Mutating a minibinder against the flagellar chaperone FliS

The target is FliS, a flagellar secretion chaperone from Actinomycetes. Its binding site is a largely helical surface that mixes aliphatic, aromatic and charged side chains and includes a tryptophan-bearing loop.

Target sequence: MTYPPPGAARARYLADSISTASPARLLVMLYDRLVQDIAQGEQAIREGNRLLAGERLMHAQDIISELLATLDLTAWDGAENVAALYRWMLSELVQANIKQDAGKAASTLELANELRDAWREAAMAVGSA

Starting minibinder, with 63 residues and three helices: MTKEERKKAVEELRKELDEIIESNSDLSPEELAQLIFDLQLGVHSSPEFAASLGRKFFGFERR

A model of the two together, with the target as the first chain:
Amino acid sequence: MTYPPPGAARARYLADSISTASPARLLVMLYDRLVQDIAQGEQAIREGNRLLAGERLMHAQDIISELLATLDLTAWDGAENVAALYRWMLSELVQANIKQDAGKAASTLELANELRDAWREAAMAVGSA
Amino acid sequence: MTKEERKKAVEELRKELDEIIESNSDLSPEELAQLIFDLQLGVHSSPEFAASLGRKFFGFERR
């Protein structure tokens, strides 16, 4: 009898958690990770750690690309405005990494927080309705 | 995109979410959550989508 590798056990736990998550939880998980990545990228820039900054900011770009790809442009009037925000964030994160510009990362982080808060407030309102 | 434009877009998002919630008060909280968050996700939560998130964004590895 062999024990599963630690990574395999953790992977099964995470997959079970994600596969049973409500749409609200999935979206908040994505946004929480996005905010974390941008914040860590900004801090890495301020500390002069270009390699870590690149790793975190590129992971943030991957999350935003997924959000943009999954956005339903036909379901509601505001979808194009949200898509424009995602495109702006992608451009700013690329530039923040190229220029090692902590200010661009910080401005992008501010927007990511505002978007996350909007969805979290909707989740709270749903719970009280 | 200017800061003013970004703030307006977020404000409009908040308003539209509030309007959808108010207009659908006859739905259960679970149904309303599904309606609201599918606006962003586009595809309902499925095992295939959840597995792809695990692989892509949360450190999930298959070896």

All structures and binding outcomes here are predicted by computation, and none comes from an experiment. Each step mutates the template, meaning the best design so far. Residues marked "target" belong to FliS, and the others belong to the binder.

What do Glu12Gln, Gln34Arg, Leu41Phe and Arg63Pro do to the starting design?

Prediction: The variant ranks better and becomes the template. In helix 2, Phe41 lies against target Leu27 and Thr70, whereas leucine meets target Pro23 and Leu26. Gln12 keeps a hydrogen bond to target Asn81 and adds packing on target Trp76. Position 34 lets go of target Pro23, and position 63 stays unengaged. The new packing may help, but no mutation is isolated.

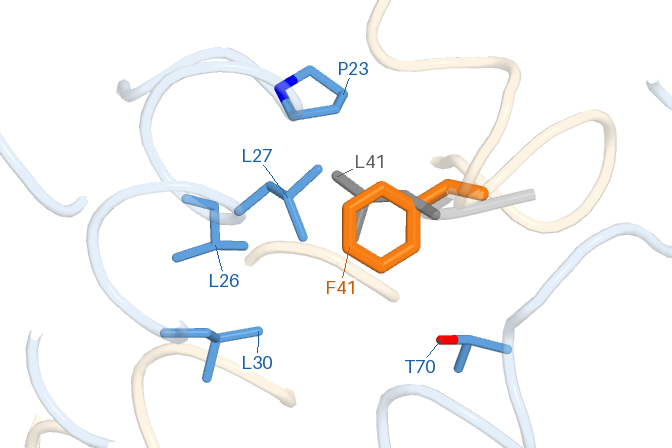
Leu41Phe, old side chain gray and new orange, with target Pro23, Leu26, Leu27 and Thr70 in blue. Here and below, any dashes link polar atoms that lie close in one sampled model; some don't hold up in repeat predictions, and the text doesn't count them.

How does the template respond to Met1Lys, Ala33Gly and Leu39Val?

Prediction: These mutations are predicted to be tolerated, and the template stays. Lys1 loses methionine's contacts with target Leu85 and Trp88, Gly33 remains marginal, and the smaller Val39 still reaches target Trp76 and Trp119.

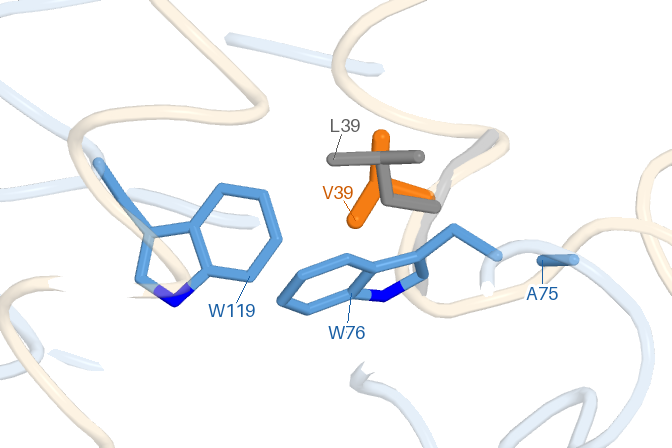
Leu39Val beside target Ala75, Trp76 and Trp119.

What follows from Glu16Ala and Gly54Val?

Prediction: The pair is predicted to improve binding greatly and is carried forward. Gly54 in helix 3 makes no lasting contact, while valine nestles among target Ile18, Leu26, Met29 and Leu30, plausibly filling a hydrophobic gap. Ala16 keeps contact with target Trp76 and removes a negative charge that the starting design places near target Asp77. Either mutation could contribute.

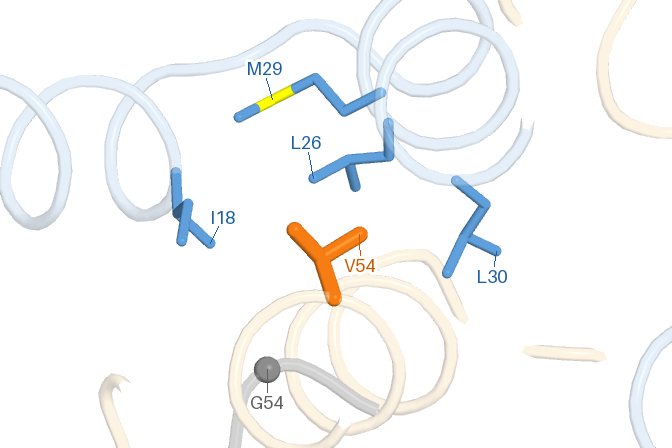
Gly54Val with target Ile18, Leu26, Met29 and Leu30.

How do Arg6Lys, Val10Leu and Pro47Leu fare?

Prediction: They rank level with the template and are not kept. Leu10 in helix 1 packs against target Leu85, Leu111, Glu114 and Leu115, which valine only grazes, while Lys6 and Leu47 retain the existing partners. Extra contact brings no net gain here.

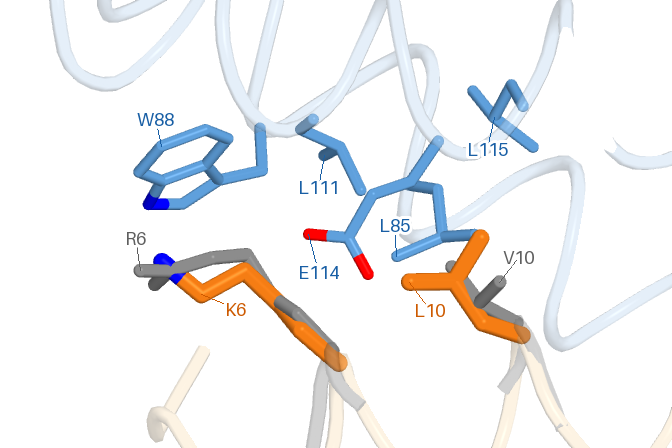
Val10Leu and Arg6Lys near target Leu85, Trp88, Leu111 and Leu115.

What is the effect of Ala33Val, Arg34Ile and Phe60Tyr?

Prediction: This step is predicted to be severely damaging and is discarded. Val33 gains packing on target Pro23, Ala24 and Val126, but Ile34 has no stable partner, and Tyr60 in the tail loses phenylalanine's hold on target Leu14 and Ile18. The hydrogen bond from Arg55 to target Ser19 also goes. The added hydroxyl may suit that nonpolar patch poorly, or two beta-branched residues may strain helix 2.

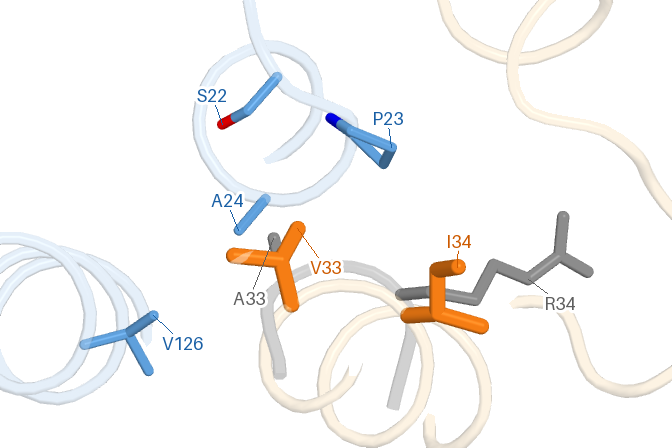
Ala33Val and Arg34Ile beside target Pro23, Ala24 and Val126.

Where do Met1Gly and Ala33Phe leave the design?

Prediction: Its rank hardly moves, so the template stands. Phe33 covers target Ser22, Ala24, Ala123 and Val126, an area alanine scarcely reaches, while Gly1 gives up packing on target Ala84, Leu85 and Trp88. The effects may cancel, or both may be small.

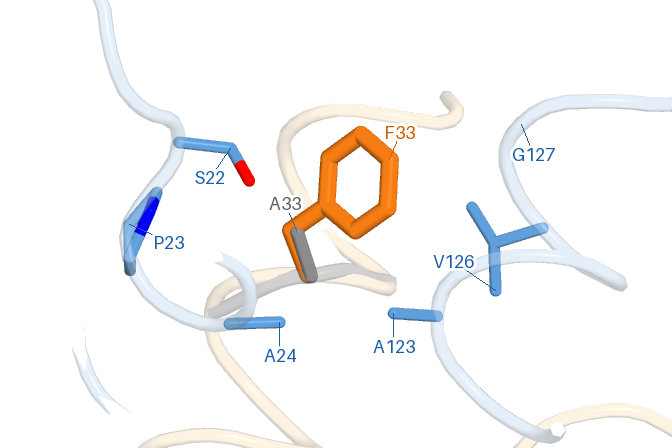
Ala33Phe with target Ser22, Ala24, Ala123 and Val126.

What happens with Arg6Lys and Phe58Leu?

Prediction: The pair is computed to be neutral and is set aside. Lys6 still lies along target Leu85 and Trp88. Leu58 adds target Leu14 and Leu30 to phenylalanine's partners, but Phe60 comes away from target Leu14 and Ile18, suggesting an even trade.

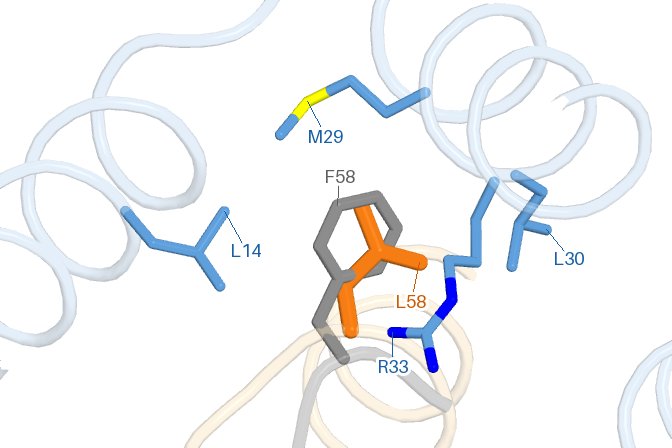
Phe58Leu among target Leu14, Met29, Leu30 and Arg33.

Do Gln12Glu and Pro47Thr alter the ranking?

Prediction: It stays much the same, and neither is kept. The restored Glu12 hydrogen-bonds to target Asn81 without packing on target Trp76, and Thr47 only brushes proline's partner, target Pro23. Neither packing contact appears essential.

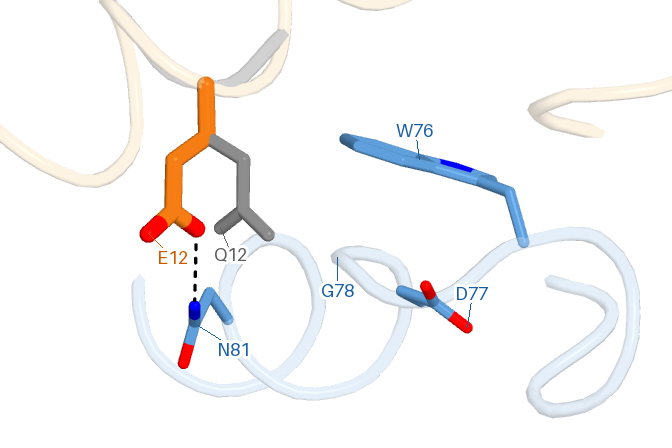
Gln12Glu near target Trp76, Asp77 and Asn81.

How do Gln12Leu, Phe37Tyr and Asp38Glu compare with the template?

Prediction: The variant underperforms in silico and is dropped. Leu12 touches target Trp76 and Asn81 but cannot form the hydrogen bond that glutamine and glutamate both make. Tyr37 stays on target Pro23, and Glu38 remains peripheral. The missing bond is a plausible, unproven cause.

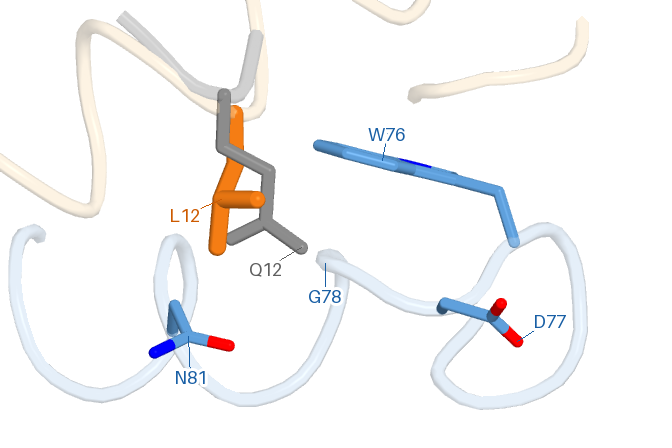
Gln12Leu beside target Trp76, Gly78 and Asn81.

What comes of Met1Gln, Arg14Leu, Leu17Phe and Ile36Arg?

Prediction: They are predicted to impair binding sharply and are rejected. The binder cannot be placed reliably, so only the old contacts offer clues. Arg14 forms a salt bridge with target Glu121, while Leu17 and Ile36 both rest on target Trp119 and Ala122. Removing that bridge, crowding the nonpolar cluster or burying a charge in it could each be responsible.

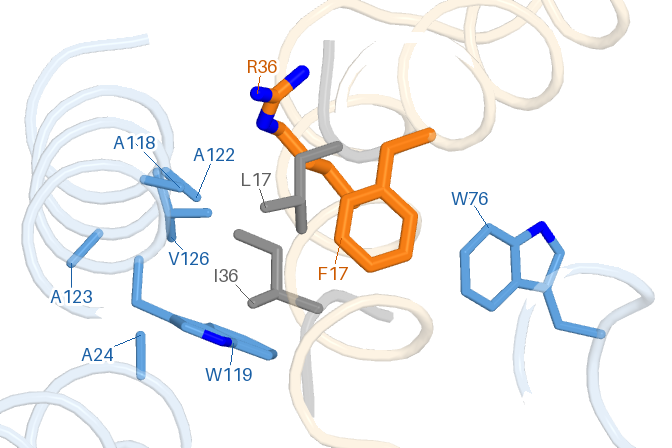
Ile36Arg and Leu17Phe with target Ala24, Trp119, Ala122 and Val126.

What do Ala9Tyr and Phe37Val change?

Prediction: The ranking is essentially unchanged, and the template remains. Tyr9 extends from target Leu85 to target Asn81, and Val37 adds target Ala24 and Leu27. However, Ile36 and Leu39 both come off target Trp119, perhaps offsetting those additions.

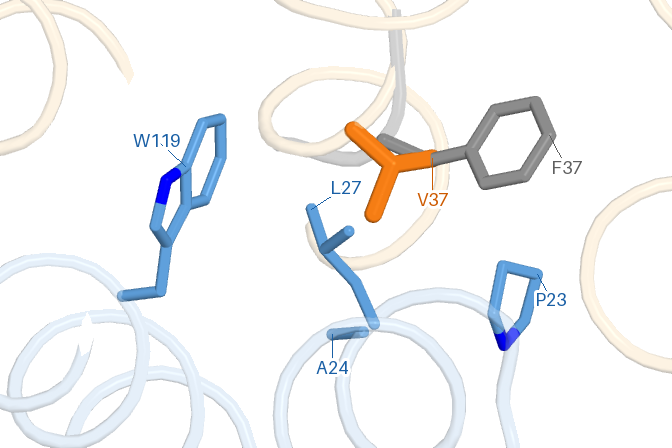
Phe37Val near target Pro23, Ala24, Leu27 and Trp119.

How does the design fare with Arg55Tyr, Phe58Asn and Phe60Val?

Prediction: It outperforms the template in silico and replaces it. Tyr55 keeps contact with target Ile18 and exchanges a hydrogen bond to target Ser19 for packing on target Ala15. Position 58 shifts from target Met29 and Arg33 to target Leu14, and position 60 from target Leu14 and Ile18 to target Ala11 and Ala15. Pro63 also reaches target Ala15. Together, the mutations seem to fit the binder's C-terminal end more closely to this nonpolar stretch.

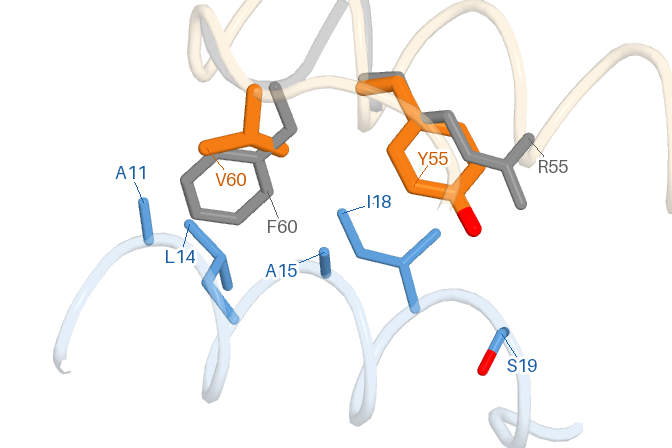
Phe60Val and Arg55Tyr along target Ala11, Leu14, Ala15 and Ile18.

What results from Leu32Tyr, Gln40Ser and Ala51Ser?

Prediction: The step is computed to be strongly unfavorable and is discarded. Gln40 in helix 2 hydrogen-bonds to target Thr70 and Tyr86 and to the backbone of target Leu67. Serine, polar but shorter, loses all these bonds. Tyr32 gains a bond to the backbone of target Ala122, and Ser51 stays on target Leu26, so the lost glutamine network is the likeliest cause, though it is not tested alone.

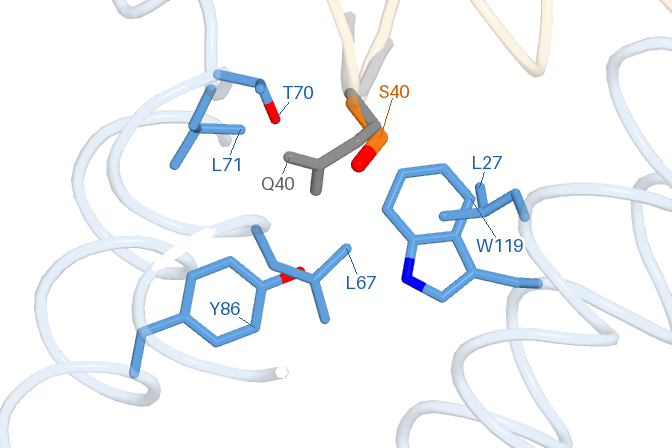
Gln40Ser with target Leu67, Thr70, Tyr86 and Trp119.

What is expected of Ala33Leu and Lys56Arg?

Prediction: They are predicted to be tolerated, without displacing the template. Leu33 packs against target Ala24, Ala123 and Val126, and Arg56 forms a salt bridge with target Glu66, where both old residues make only glancing contact. The contacts do not explain the lack of gain.

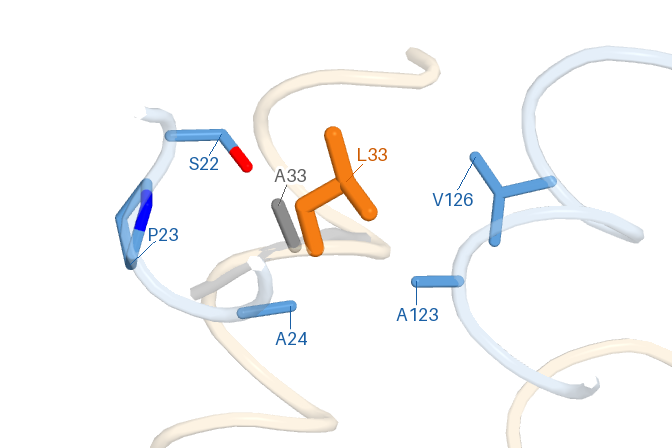
Ala33Leu beside target Ala24, Ala123 and Val126.

How do Phe37Ala, Ser45Met and Arg62Pro rank?

Prediction: They come out about even and are not adopted. Ala37 still meets target Pro23, suggesting that the ring is dispensable. Loop positions 45 and 62 have no persistent partner before or after.

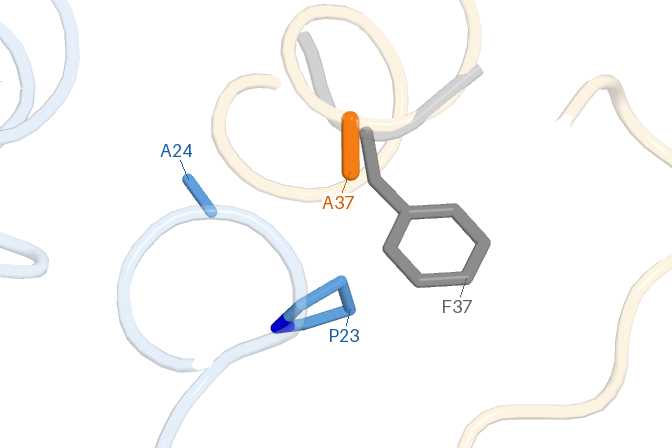
Phe37Ala next to target Pro23 and Ala24.

What if Ala33Leu comes with Val43Pro?

Prediction: This pairing is computed to be neutral, leaving the template in place. Leu33 again reaches target Ala24, Ala123 and Val126, while loop residue 43 merely skims target Asp72 in either form.

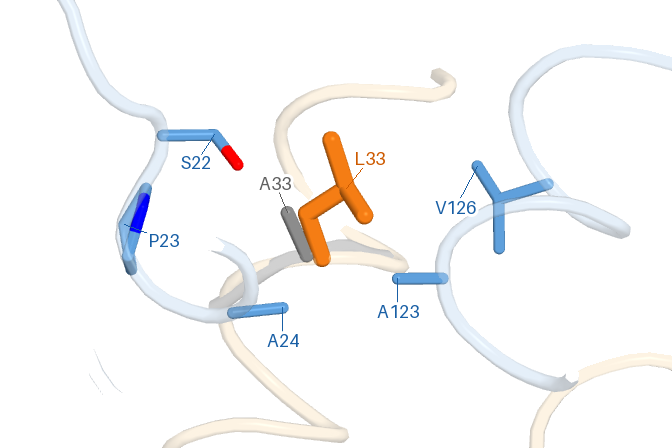
Ala33Leu with target Ser22, Ala24, Ala123 and Val126.

What do Lys56Arg and Phe57Ala do together?

Prediction: The variant ranks alongside the template and is not kept. Ala57 loses the ring's packing on target His59, Asp62 and Glu66, but retains contact with target Ile63 and its own backbone's hydrogen bonds to target Arg33 and His59. Arg56 again pairs with target Glu66.

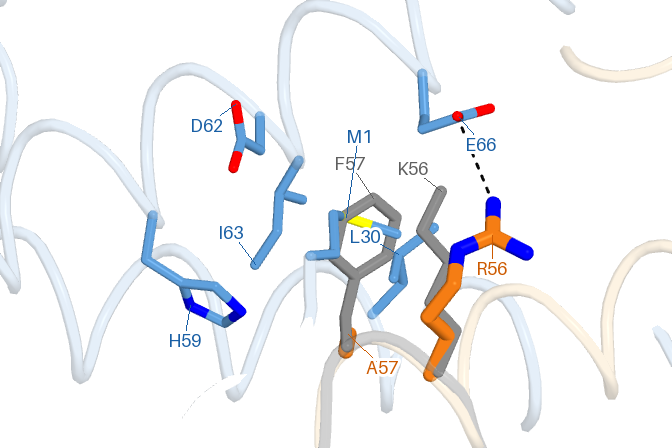
Phe57Ala and Lys56Arg near target His59, Asp62, Ile63 and Glu66.

How does Phe57Ala behave alongside Pro29Asp?

Prediction: Little changes in silico, so the template holds. Asp29 makes fuller contact with target Val126 than proline does, and Ala57 keeps its backbone bonds. Tolerating the loss of the ring evidently does not require Arg56.

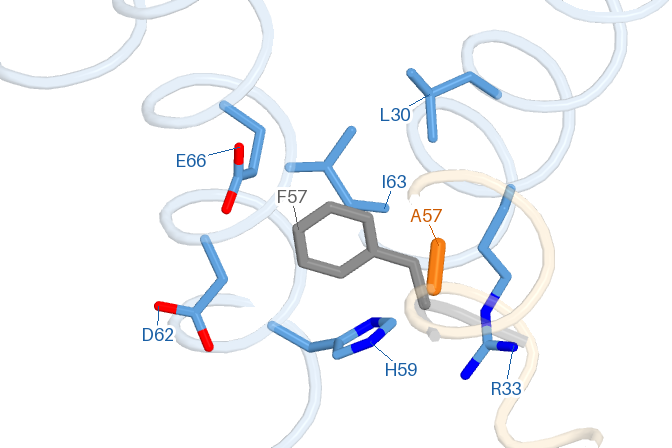
Phe57Ala with target Arg33, His59 and Ile63.

What is the outcome of Lys8Ala, Ala33Leu and Phe57Ala?

Prediction: The combination is predicted to be tolerated but is not carried forward. Position 8 stays off the interface, Leu33 repeats its added packing, and Ala57 preserves the bonds to target Arg33 and His59, which need no large side chain.

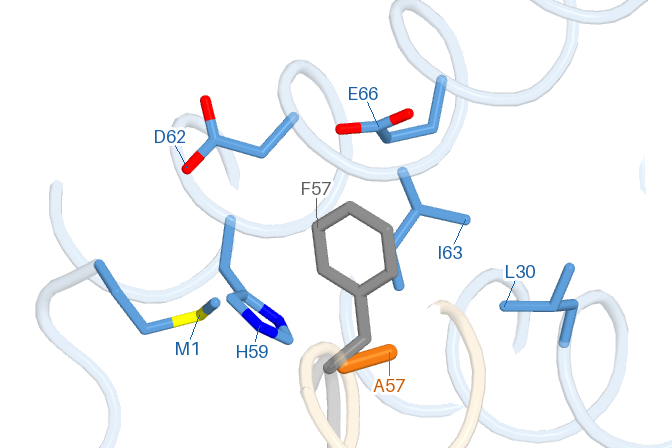
Phe57Ala beside target His59, Asp62, Ile63 and Glu66.

The best design overall ranks far better than the start. It combines Glu12Gln, Gln34Arg, Leu41Phe and Arg63Pro with Glu16Ala and Gly54Val, followed by Arg55Tyr, Phe58Asn and Phe60Val.

Final sequence: MTKEERKKAVEQLRKALDEIIESNSDLSPEELARLIFDLQFGVHSSPEFAASLVYKFNGVERP

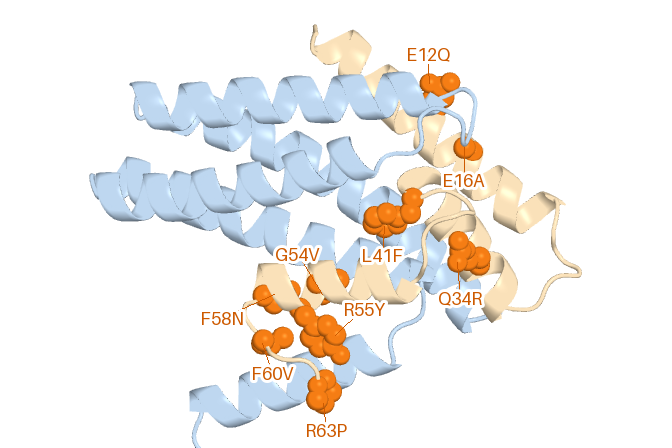
The final complex, with the target pale blue, the binder pale orange and side chains that differ from the start as orange spheres.

The predictions favor a broad nonpolar interface with a few well-placed polar groups, although each position's role is inferred from grouped mutations. Aliphatic side chains at binder positions 13, 17, 36 and 39 cover the surface around target Trp76, Trp119 and Ala122, and Phe41 meets target Leu27. The largest predicted gain pairs a compact hydrophobic residue at 54, facing target Ile18, Leu26, Met29 and Leu30, with a small uncharged one at 16. Tyr55, Asn58 and Val60 together suit the stretch around target Ala15. The favored polar features are glutamine at 40, a hydrogen-bonding side chain at 12 for target Asn81, and Arg14 opposite target Glu121.

Bulk at binder positions 33, 37 and 57 appears optional. The predictions disfavor combinations that shorten Gln40, put charge or extra bulk into the cluster around Leu17 and Ile36, make position 12 nonpolar, or join beta-branched residues at 33 and 34 with tyrosine at 60.